# Reading a minibinder interface on 3-dehydroquinate dehydratase

A phenylalanine provided the one aromatic ring of the binding site, on a largely helical surface rich in alanine and other aliphatic residues. The target was 3-dehydroquinate dehydratase from Pseudoramibacter alactolyticus, and its partner was a 94-residue minibinder with three helices. Every structure and effect described here was predicted, and none came from a binding experiment.

Target sequence: MNKKPTIQAHAFALCVPVAPTDSKSFHTQIARARSAHPDFIEWRRDAWPAITLSEQADCLTAFQADGLIFTHRAEAEGGAHPTSLDIRLKAIDAAVQSGACAYIDLEAATPPDVLADVRTALRHRRTGLILSYHDFHATPASNDLRQKLAQMAEQEPDIIKIAVTARSPKDVARAAGVVAAFSETTAQPVIFVMMGAAGTIVRVAPECFGGSLTFAALSAAETTAPGQLSPAALMALRRQLQL

Starting binder: HDDDDDDDDDDDDDEDDEVLEEIIRIIKKILKLLEKLLKNQDGDDFDKFIKEMKKLFKELREKLREQVRRDFRNKGNNDDDDDDDEERARKAAS

Predicted starting complex, target first:
């Protein structure tokens, strides 16, 4: 039986995101991502608005049905271009029907009726739903974060993803306490990301905070940016730390 | 390096605040060590930083577990003024 990889609660997975803008960058970025031997590759499909569904189908054949997170990110939560939900859902539906996706990602702001329809469409498929929320400016207050996580859990996704911005170690400690407690009560694995230099500790060891997956960027320029690590540096550090 | 720059003078209303302050101190130490490791990847200092970091991650896990257990178990004999856990459980059941 051919099974797609799954994100496991209280375990660690490495995801390399790629955001190609054309066919050449797609193949280049995928080859670079594979050289890092990640558990998952995230295709930020929103970076390539001109792609046709036929071209998307051709690109999806490259993923060998394993380890793909397919994300058409909404502009309101950091997507590269303004694309209506209906158009994003057509692209996502086509990706699901291809059989290549381990997961698709939809934002928690997606209307609940749409989320219910997506879950119904996935019910007998090997593709899971990641429900995601992003705050690019701050770490919400602890009670607000608890409420957001509970609201997301009510939508019954397969994976809950929270990505917030750490402006200090205090932000990390507050969010970590909330997420760690939440991860003990929920069946869904959690993806916990803290953007910013203070969030590096969460990227290195998400499982210490109740998270199950981290993203590591491919760009050489990002090795000098605070809070970001290349996949190779991240995995080497984790091996040294025996994580 | 300034070892005396700490936050141990707060008189928090609640044991969770004291555990939280310990978690903050551990995170600060780990972040400082991560910065040093990323800048200097060889020599005797590298092995020292790795060893210290392993210890700090172990302490961090223990402190986070302590905070989580207090959040869930309540201290038994006092009323937890934080209704968030009950509200979350009620919403998750819906």
């Amino acid at each position: 039986m051919n099974k797609k990889p799954t994100i496991q609660a209280h375990a660690f997975a490495l995801c390399v995101p790629v955001a190609p803008t054309d066919s050449k960058s797609f193949h280049t970025q995928i080859a670079r991502a594979r050289s890092a031997h990640p558990d998952f590759i995230e295709w930020r499909r929103d970076a390539w608005p001109a792609i046709t569904l036929s071209e998307q189908a051709d690109c999806l054949t490259a993923f060998q049905a394993d380890g793909l997170i397919f994300t058409h990110r909404a502009e309101a939560e950091g997507g590269a271009h303004p694309t209506s939900l209906d158009i994003r859902l057509k692209a996502i539906d086509a990706a699901v029907q291809s059989g290549a996706c381990a997961y698709i990602d939809l934002e928690a702001a997606t209307p609940p009726d749409v989320l219910a329809d997506v879950r119904t469409a996935l019910r007998h498929r090997r593709t899971g739903l990641i429900l995601s929320y992003h705050d690019f400016h701050a770490t919400p207050a602890s009670n607000d974060l608890r409420q957001k996580l509970a609201q997301m859990a009510e939508q019954e996704p397969d994976i809950i993803k929270i990505a917030v911005t750490a402006r200090s170690p205090k932000d990390v400690a507050r969010a970590a306490g909330v997420v760690a407690a939440f991860s003990e009560t929920t069946a869904q694995p959690v993806i916990f990301v803290m953007m910013g230099a203070a969030g590096t500790i969460v990227r290195v060891a998400p499982e210490c905070f109740g998270g199950s997956l981290t993203f590591a960027a491919l760009s050489a320029a990002e090795t000098t940016a605070p809070g970001q690590l290349s996949p190779a540096a991240l995995m080497a550090l984790r091996r040294q730390l025996q994580l | 390096h300034d070892d005396d720059d700490d936050d141990d003078d707060d008189d928090d209303d609640d044991e969770d605040d004291e555990v939280l302050e310990e978690i903050i101190r551990i995170i600060k130490k780990i972040l400082k060590l991560l910065e040093k490791l990323l800048k200097n990847q060889d020599g005797d200092d590298f092995d020292k930083f790795i060893k210290e970091m392993k210890k700090l991650f172990k302490e961090l896990r223990e402190k986070l577990r302590e905070q989580v257990r207090r959040d869930f178990r309540n201290k038994g004999n006092n009323d937890d003024d934080d209704d968030d856990d009950e509200e979350r459980a009620r919403k998750a059941a819906s």

Each variant was made from the working design, the best one so far, and compared with it. All substitutions were in the binder, and residues numbered above 94 belong to the target.

## Helix 1 at Ile201, and helix 3

The first variant was Ile30→Lys + Arg88→Asn. Ile30, in helix 1, had rested against target Ile201, while Arg88, in helix 3, had no lasting contact with the target. The result was a large predicted loss, and the binder could no longer be placed reliably. Putting a charge against a hydrocarbon side chain was the likely cause, although the two substitutions were not separated.

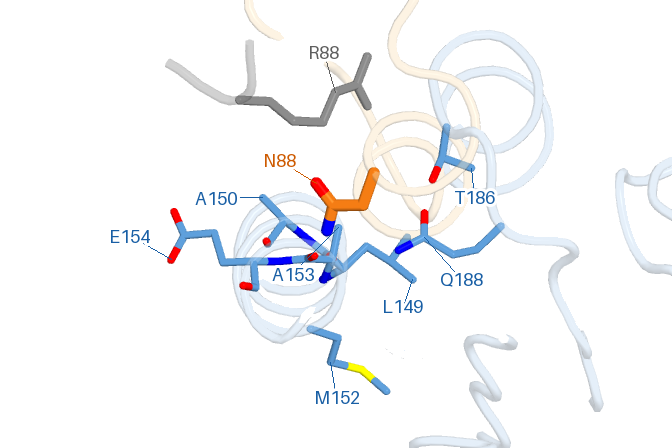
Arg88→Asn near target Ala150, Ala153 and Thr186, with the variant laid onto the earlier pose, the old side chain in gray, the new one in orange and target residues in blue. Dashes in these pictures mark polar contacts in a single prediction; the discussion ignores those that don't recur across predictions.

Asp84→Asn removed a negative charge from a helix 3 position outside the interface. The prediction hardly moved. Asparagine did not engage the target either, and the starting design was retained.

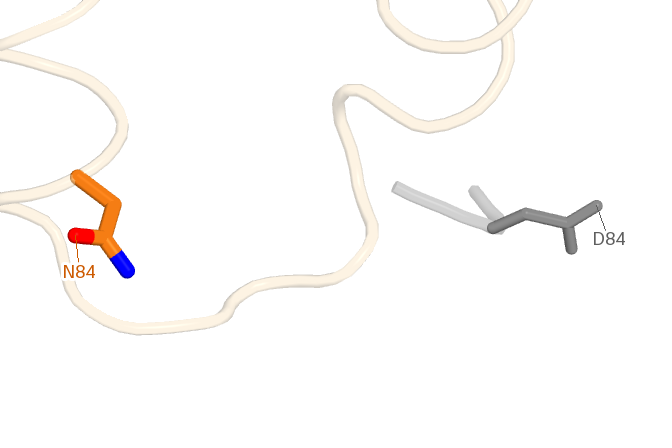
Asp84→Asn, with the old binder laid onto the new pose and no target residue near enough to draw.

## The target's C-terminus and the binder's later helices

Lys54→Thr shortened a helix 2 side chain that had lain against target Leu241 and Gln242 and hydrogen-bonded to the latter. The variant scored about level with the working design and was not kept. Threonine only grazed Gln240 and Leu241, the binder shifted, and its Ile24 lost touch with Ala173. The hydrogen bond therefore seemed dispensable.

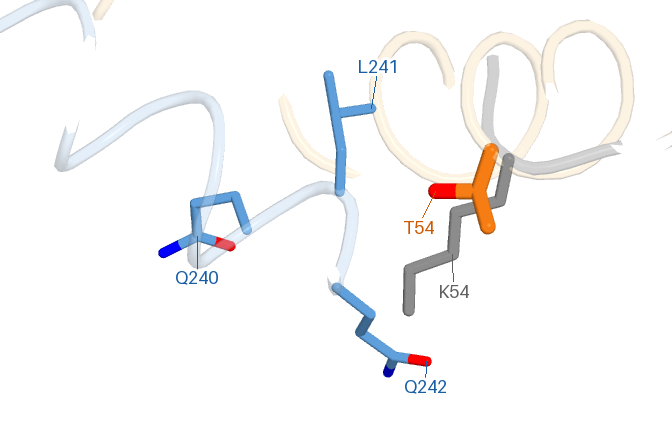
Lys54→Thr beside target Gln240, Leu241 and Gln242.

Lys91→Ile replaced a helix 3 residue that had no regular partner on the target. It brought neither a predicted gain nor a loss and was set aside. Although the binder settled differently, isoleucine found no partner either, so its hydrophobic surface probably went unused.

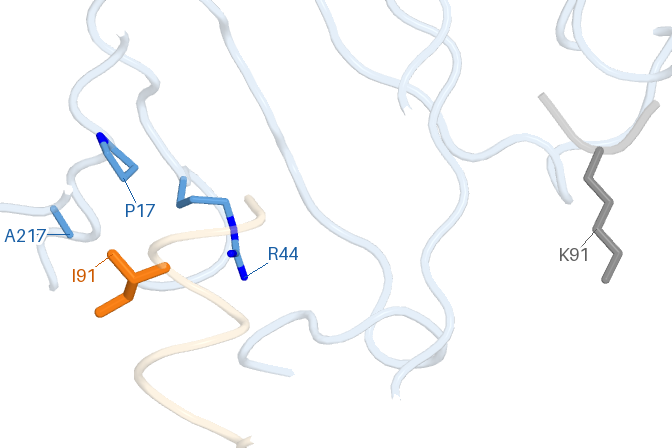
Lys91→Ile with target Pro17, Arg44 and Ala217, the old binder laid onto the new pose.

Ile50→Gln + Phe57→Ala altered two helix 2 residues. Ile50 had touched target Gln240, and Phe57 had reached Ile201, Ala205, Cys208 and Leu241. This variant came out far behind in the prediction, with no dependable placement on the target. Alanine probably left the hydrophobic patch beneath the ring uncovered, though the polar glutamine may have shared the blame.

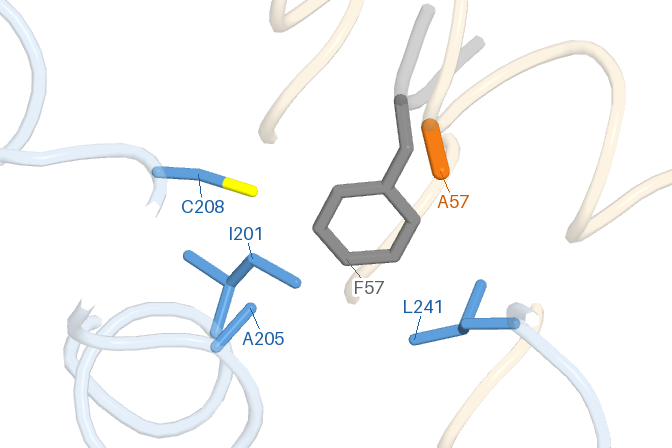
Phe57→Ala among target Ile201, Ala205, Cys208 and Leu241.

## Around Pro169 and Lys170

In Lys28→Tyr + Leu60→Val, the original lysine had leaned on target Pro169 and the leucine on Phe209. The pair outperformed the starting design in silico by a wide margin and became the working design. Each new residue kept its predecessor's partner, while binder Phe57 gained contact with Phe209 and Lys54 stopped packing against Gln242. Aromatic rings often stack well on proline, which offered a plausible reason, but this comparison alone could not divide the credit.

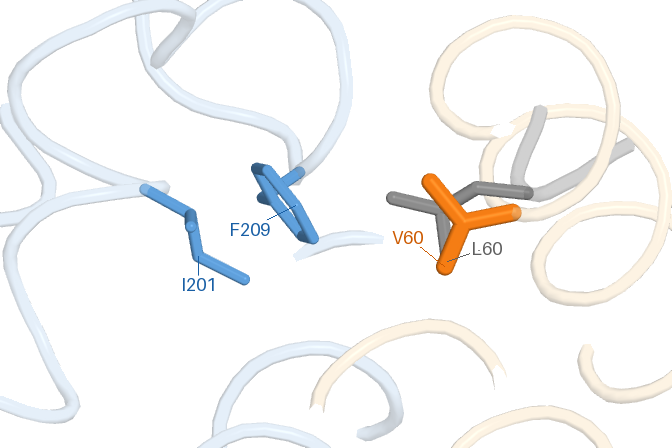
Leu60→Val next to target Ile201 and Phe209.

Ile24→Ser put a small polar residue where isoleucine had been touching target Pro169 and Lys170. It gave a predicted gain and was carried forward. Serine formed a hydrogen bond to the backbone of Lys170, which apparently suited this spot better than hydrophobic bulk. The gain came even though binder Leu31 parted from Ile201 and Phe57 from Phe209.

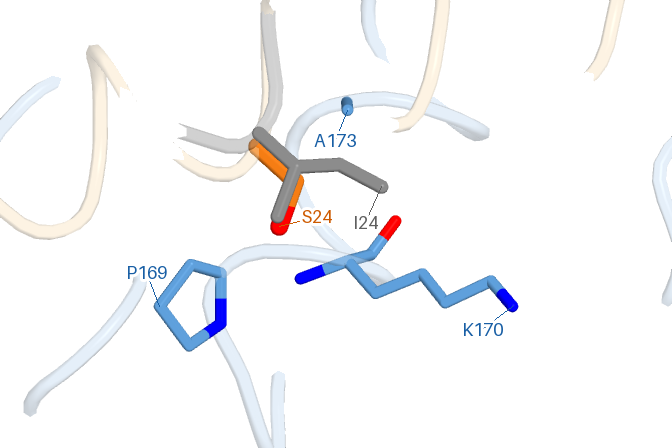
Ile24→Ser beside target Pro169, Lys170 and Ala173.

Next came Leu31→Phe + Arg88→Lys. Leu31 had been in contact with target Ala198, and Arg88 had remained outside the interface. The variant scored below the working design. Phenylalanine reached both Ala197 and Ala198, binder Leu34 met Ile201 and Phe57 met Phe209, but the Ser24 hydrogen bond disappeared. Fitting the ring may have disturbed helix 1 enough to cost more than the added contacts returned.

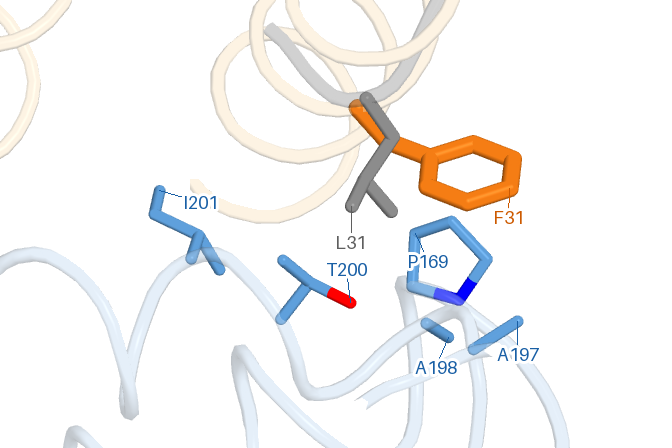
Leu31→Phe near target Pro169, Ala197, Ala198 and Ile201.

## Along the alanine-rich target helix

Ala89→Phe enlarged a helix 3 residue that had not engaged the target. The predicted outcome was essentially unchanged, so alanine stayed. The ring reached target Thr185, and binder Leu34 picked up Val204. A contact with a polar residue at the rim probably buried too little to matter.

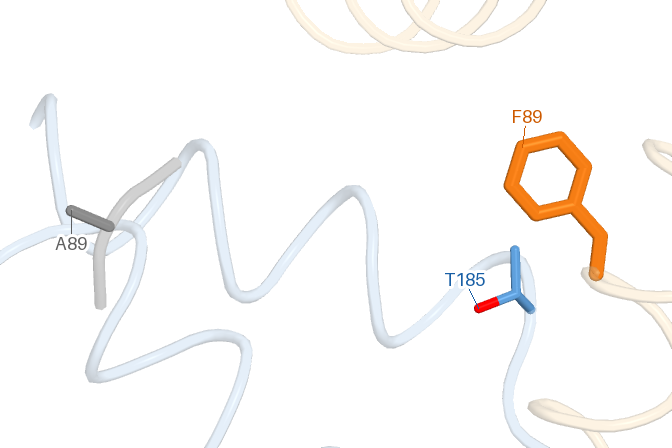
Ala89→Phe with target Thr185, the old binder laid onto the new pose.

Leu64→Phe + Arg90→Glu changed a helix 2 leucine seated against target Ala176, Ala180 and Phe209, together with a helix 3 arginine that lacked a stable partner. A large predicted loss followed. Phenylalanine kept the leucine's neighbours and added Gly177, while Glu90 stayed out of contact. Binder Leu31 and Phe57 gained contacts, but Val68 lost Ala180. The contacts alone did not explain so large a drop. The ring may have fitted poorly against the target helix, or the charge reversal may have hurt an already acidic binder.

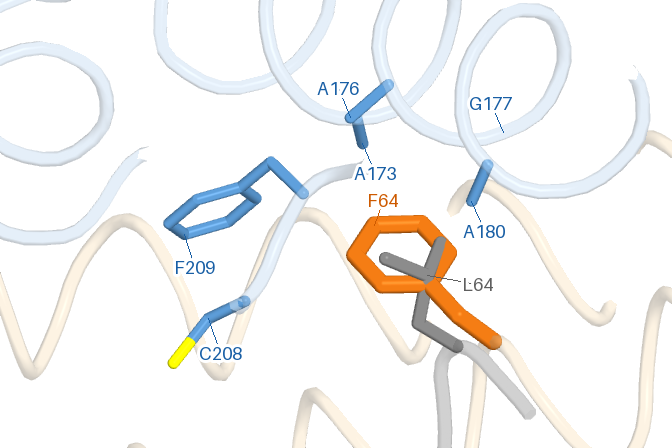
Leu64→Phe against target Ala176, Gly177, Ala180 and Phe209.

Ile23→Phe + Leu38→Ala acted on opposite ends of helix 1, where Ile23 had touched target Ala173 and Leu38 the loop residue Leu229. The variant underperformed badly in silico. Phenylalanine still reached only Ala173, and alanine lost the loop contact. The binder shifted, separating its Ile27 from Ala173 and its Arg61 from Cys208 as other contacts formed. Extra bulk at one end and lost support at the other could each have unseated the helix.

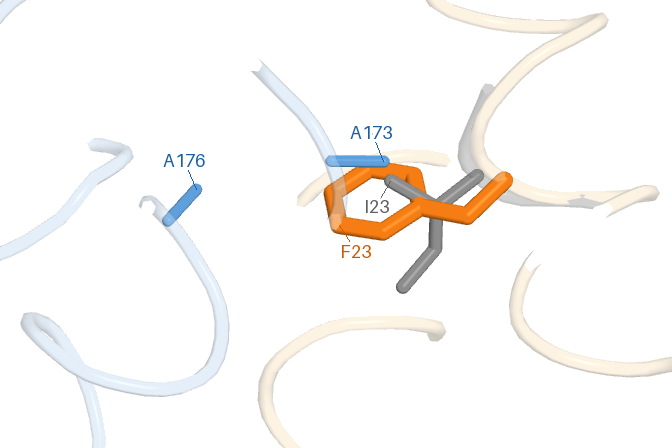
Ile23→Phe beside target Ala173 and Ala176.

Leu64→Gln + Val68→Tyr + Asp85→Ser involved helices 2 and 3. Leu64 had covered target Ala176, Ala180 and Phe209, Val68 had met Ala180 and Ala181, and Asp85 had made no persistent contact. The combination scored far below the working design, and its position on the target became uncertain. Alanine side chains offer no hydrogen bonds to glutamine, and a closely approaching helix may have left little room for tyrosine. Either mismatch could have been responsible.

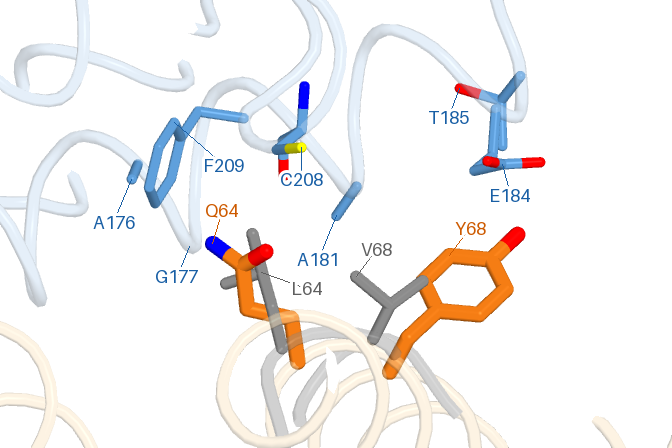
Leu64→Gln + Val68→Tyr near target Ala176, Ala181, Glu184 and Phe209.

## From Pro169 across to Ile201

Tyr28→Lys restored the original residue where tyrosine had lain against target Pro169. The reversion came out behind in the prediction, and tyrosine was kept. Lysine still touched the proline, and binder Leu31 regained Ile201. This single substitution showed that Tyr28 contributed in its own right, probably because a flat ring covered proline better than a flexible, charged chain did. The contribution of Val60 remained unknown.

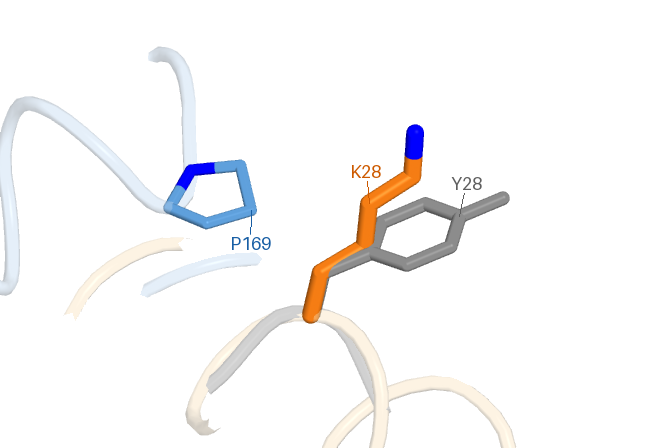
Tyr28→Lys against target Pro169.

Ile27→Leu + Leu31→Trp + Phe57→Ile reshaped three hydrophobic residues. Ile27 had contacted target Pro169, Val172, Ala173 and Ile201; Leu31 had touched Ala198; and Phe57 had covered Ile201, Ala205 and Leu241. The variant came out ahead in the prediction and became the working design.

Leu27 now met Val172, Ala173 and Phe209, Trp31 spanned Pro169, Ala197 and Ala198, and Ile57 retained only Ile201. Since the earlier variant with phenylalanine at position 31 had lost ground, simply adding a ring there was an unlikely explanation. Tryptophan's reach to Pro169, or room made by the other two substitutions, may have mattered, but none was tested alone.

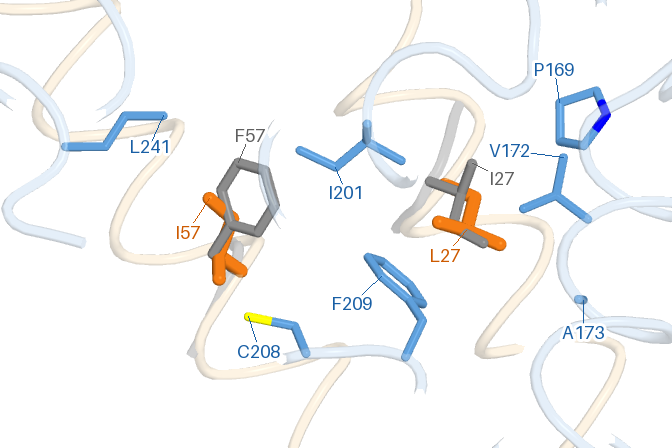
Ile27→Leu + Phe57→Ile among target Val172, Ala173, Ile201 and Phe209.

## The polar edges at Arg146 and Gln242

Asp71→His replaced a helix 2 residue that had only brushed target Arg146, Gly177 and Ala181. The two designs were about even in silico, and aspartate remained. Histidine made fuller contact with Arg146 and Ala181, and binder Leu38 touched Leu229 again. Better packing may have been offset by the loss of a negative charge near the arginine.

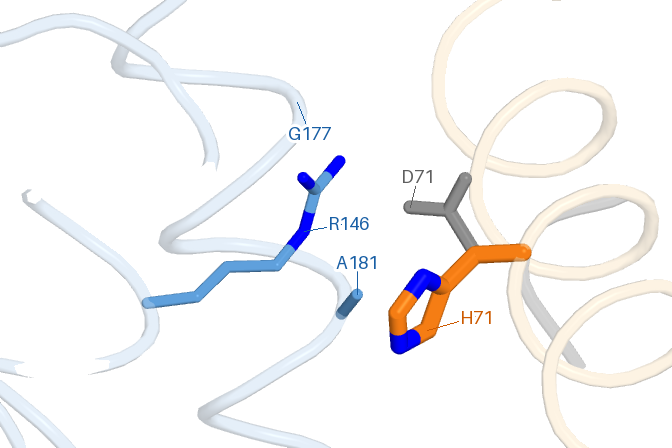
Asp71→His beside target Arg146, Gly177 and Ala181.

In Lys54→Arg + Glu66→Gln, the lysine had contacted target Leu241 and Gln242, with a hydrogen bond to Gln242, while the glutamate had no consistent partner. No appreciable change was predicted, and the pair was not adopted. Arginine kept both neighbours without the hydrogen bond, Gln66 stayed unengaged, and binder Leu38 regained Leu229. As with threonine at position 54, losing that bond appeared to cost little.

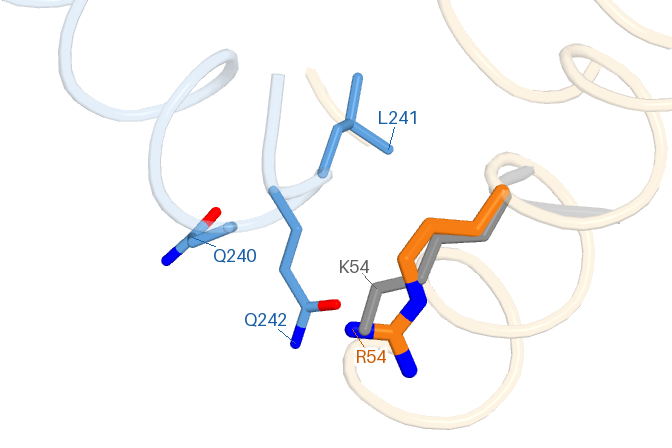
Lys54→Arg near target Gln240, Leu241 and Gln242.

## Helix 1 at Val172 and Leu237

Leu27→Tyr + Leu37→Lys replaced one leucine nestled against target Val172, Ala173 and Phe209 and another that had skimmed Leu237. The predicted loss was large. Tyrosine kept those three partners and added Pro169 and Ile201, while lysine made only glancing contact with Gln240. The binder moved, bringing its Leu20 onto Ala173 and Arg174 and its Phe49 onto Leu237. A bulky ring with a polar hydroxyl probably fitted this hydrophobic centre poorly, although the new charge at position 37 may also have contributed.

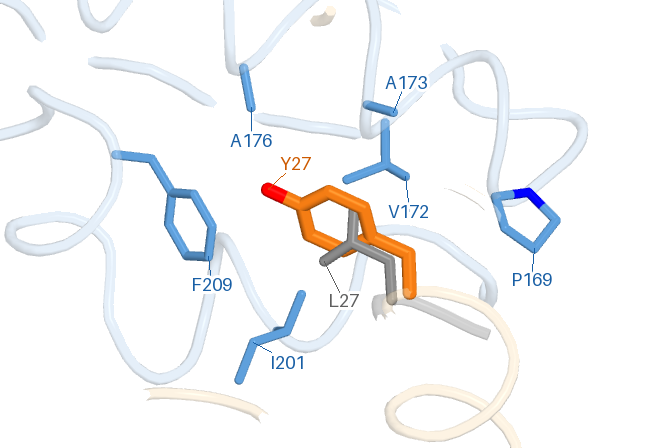
Leu27→Tyr among target Pro169, Val172, Ala173, Ile201 and Phe209.

## The interface as a whole

The best design carried Ile24→Ser + Ile27→Leu + Lys28→Tyr + Leu31→Trp + Phe57→Ile + Leu60→Val. It scored far above the starting design, and its interface was predicted with confidence.

Final binder: HDDDDDDDDDDDDDEDDEVLEEISRILYKIWKLLEKLLKNQDGDDFDKFIKEMKKLIKEVREKLREQVRRDFRNKGNNDDDDDDDEERARKAAS

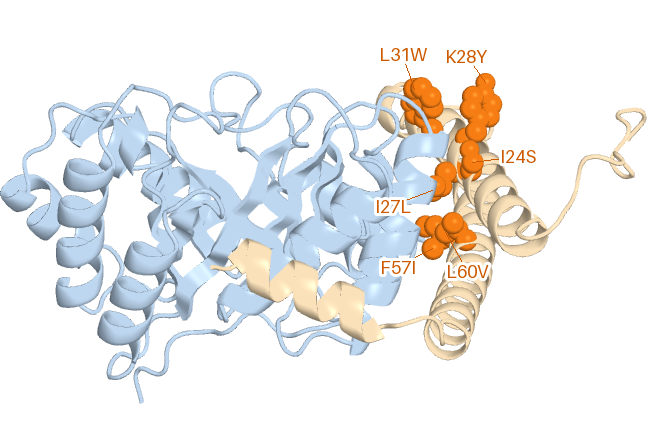
The final complex, with the target in pale blue, the binder in pale orange and the side chains that differ from the start as orange spheres.

The predictions favored a binder that covered target Val172, Ala173, Ile201 and Phe209 with medium-sized aliphatic residues from two helices: Leu27, Ile30, Ile57 and Val60. Beside this centre, they favored tyrosine at binder position 28 against Pro169 and serine at position 24, bonded to the Lys170 backbone. Trp31 linked Pro169 to the loop at Ala197 and Ala198, but was supported only in combination with Leu27 and Ile57. Binder Ile23, Leu64 and Val68 lined the alanine-rich helix, while Phe46, Ile50 and Met53 covered the target's C-terminus.

Position 54 tolerated both threonine and arginine, and single substitutions at position 71 or in helix 3 offered no predicted benefit. The changes to avoid were inferred from variants with several substitutions: a charge at position 30, truncation to alanine at 57, aromatic bulk at 23, 27, 64 or 68, and glutamine in place of the hydrophobic residues at 50 or 64. Across the site, the predictions favored side chains of fitting shape and polarity over those that merely touched more of the target.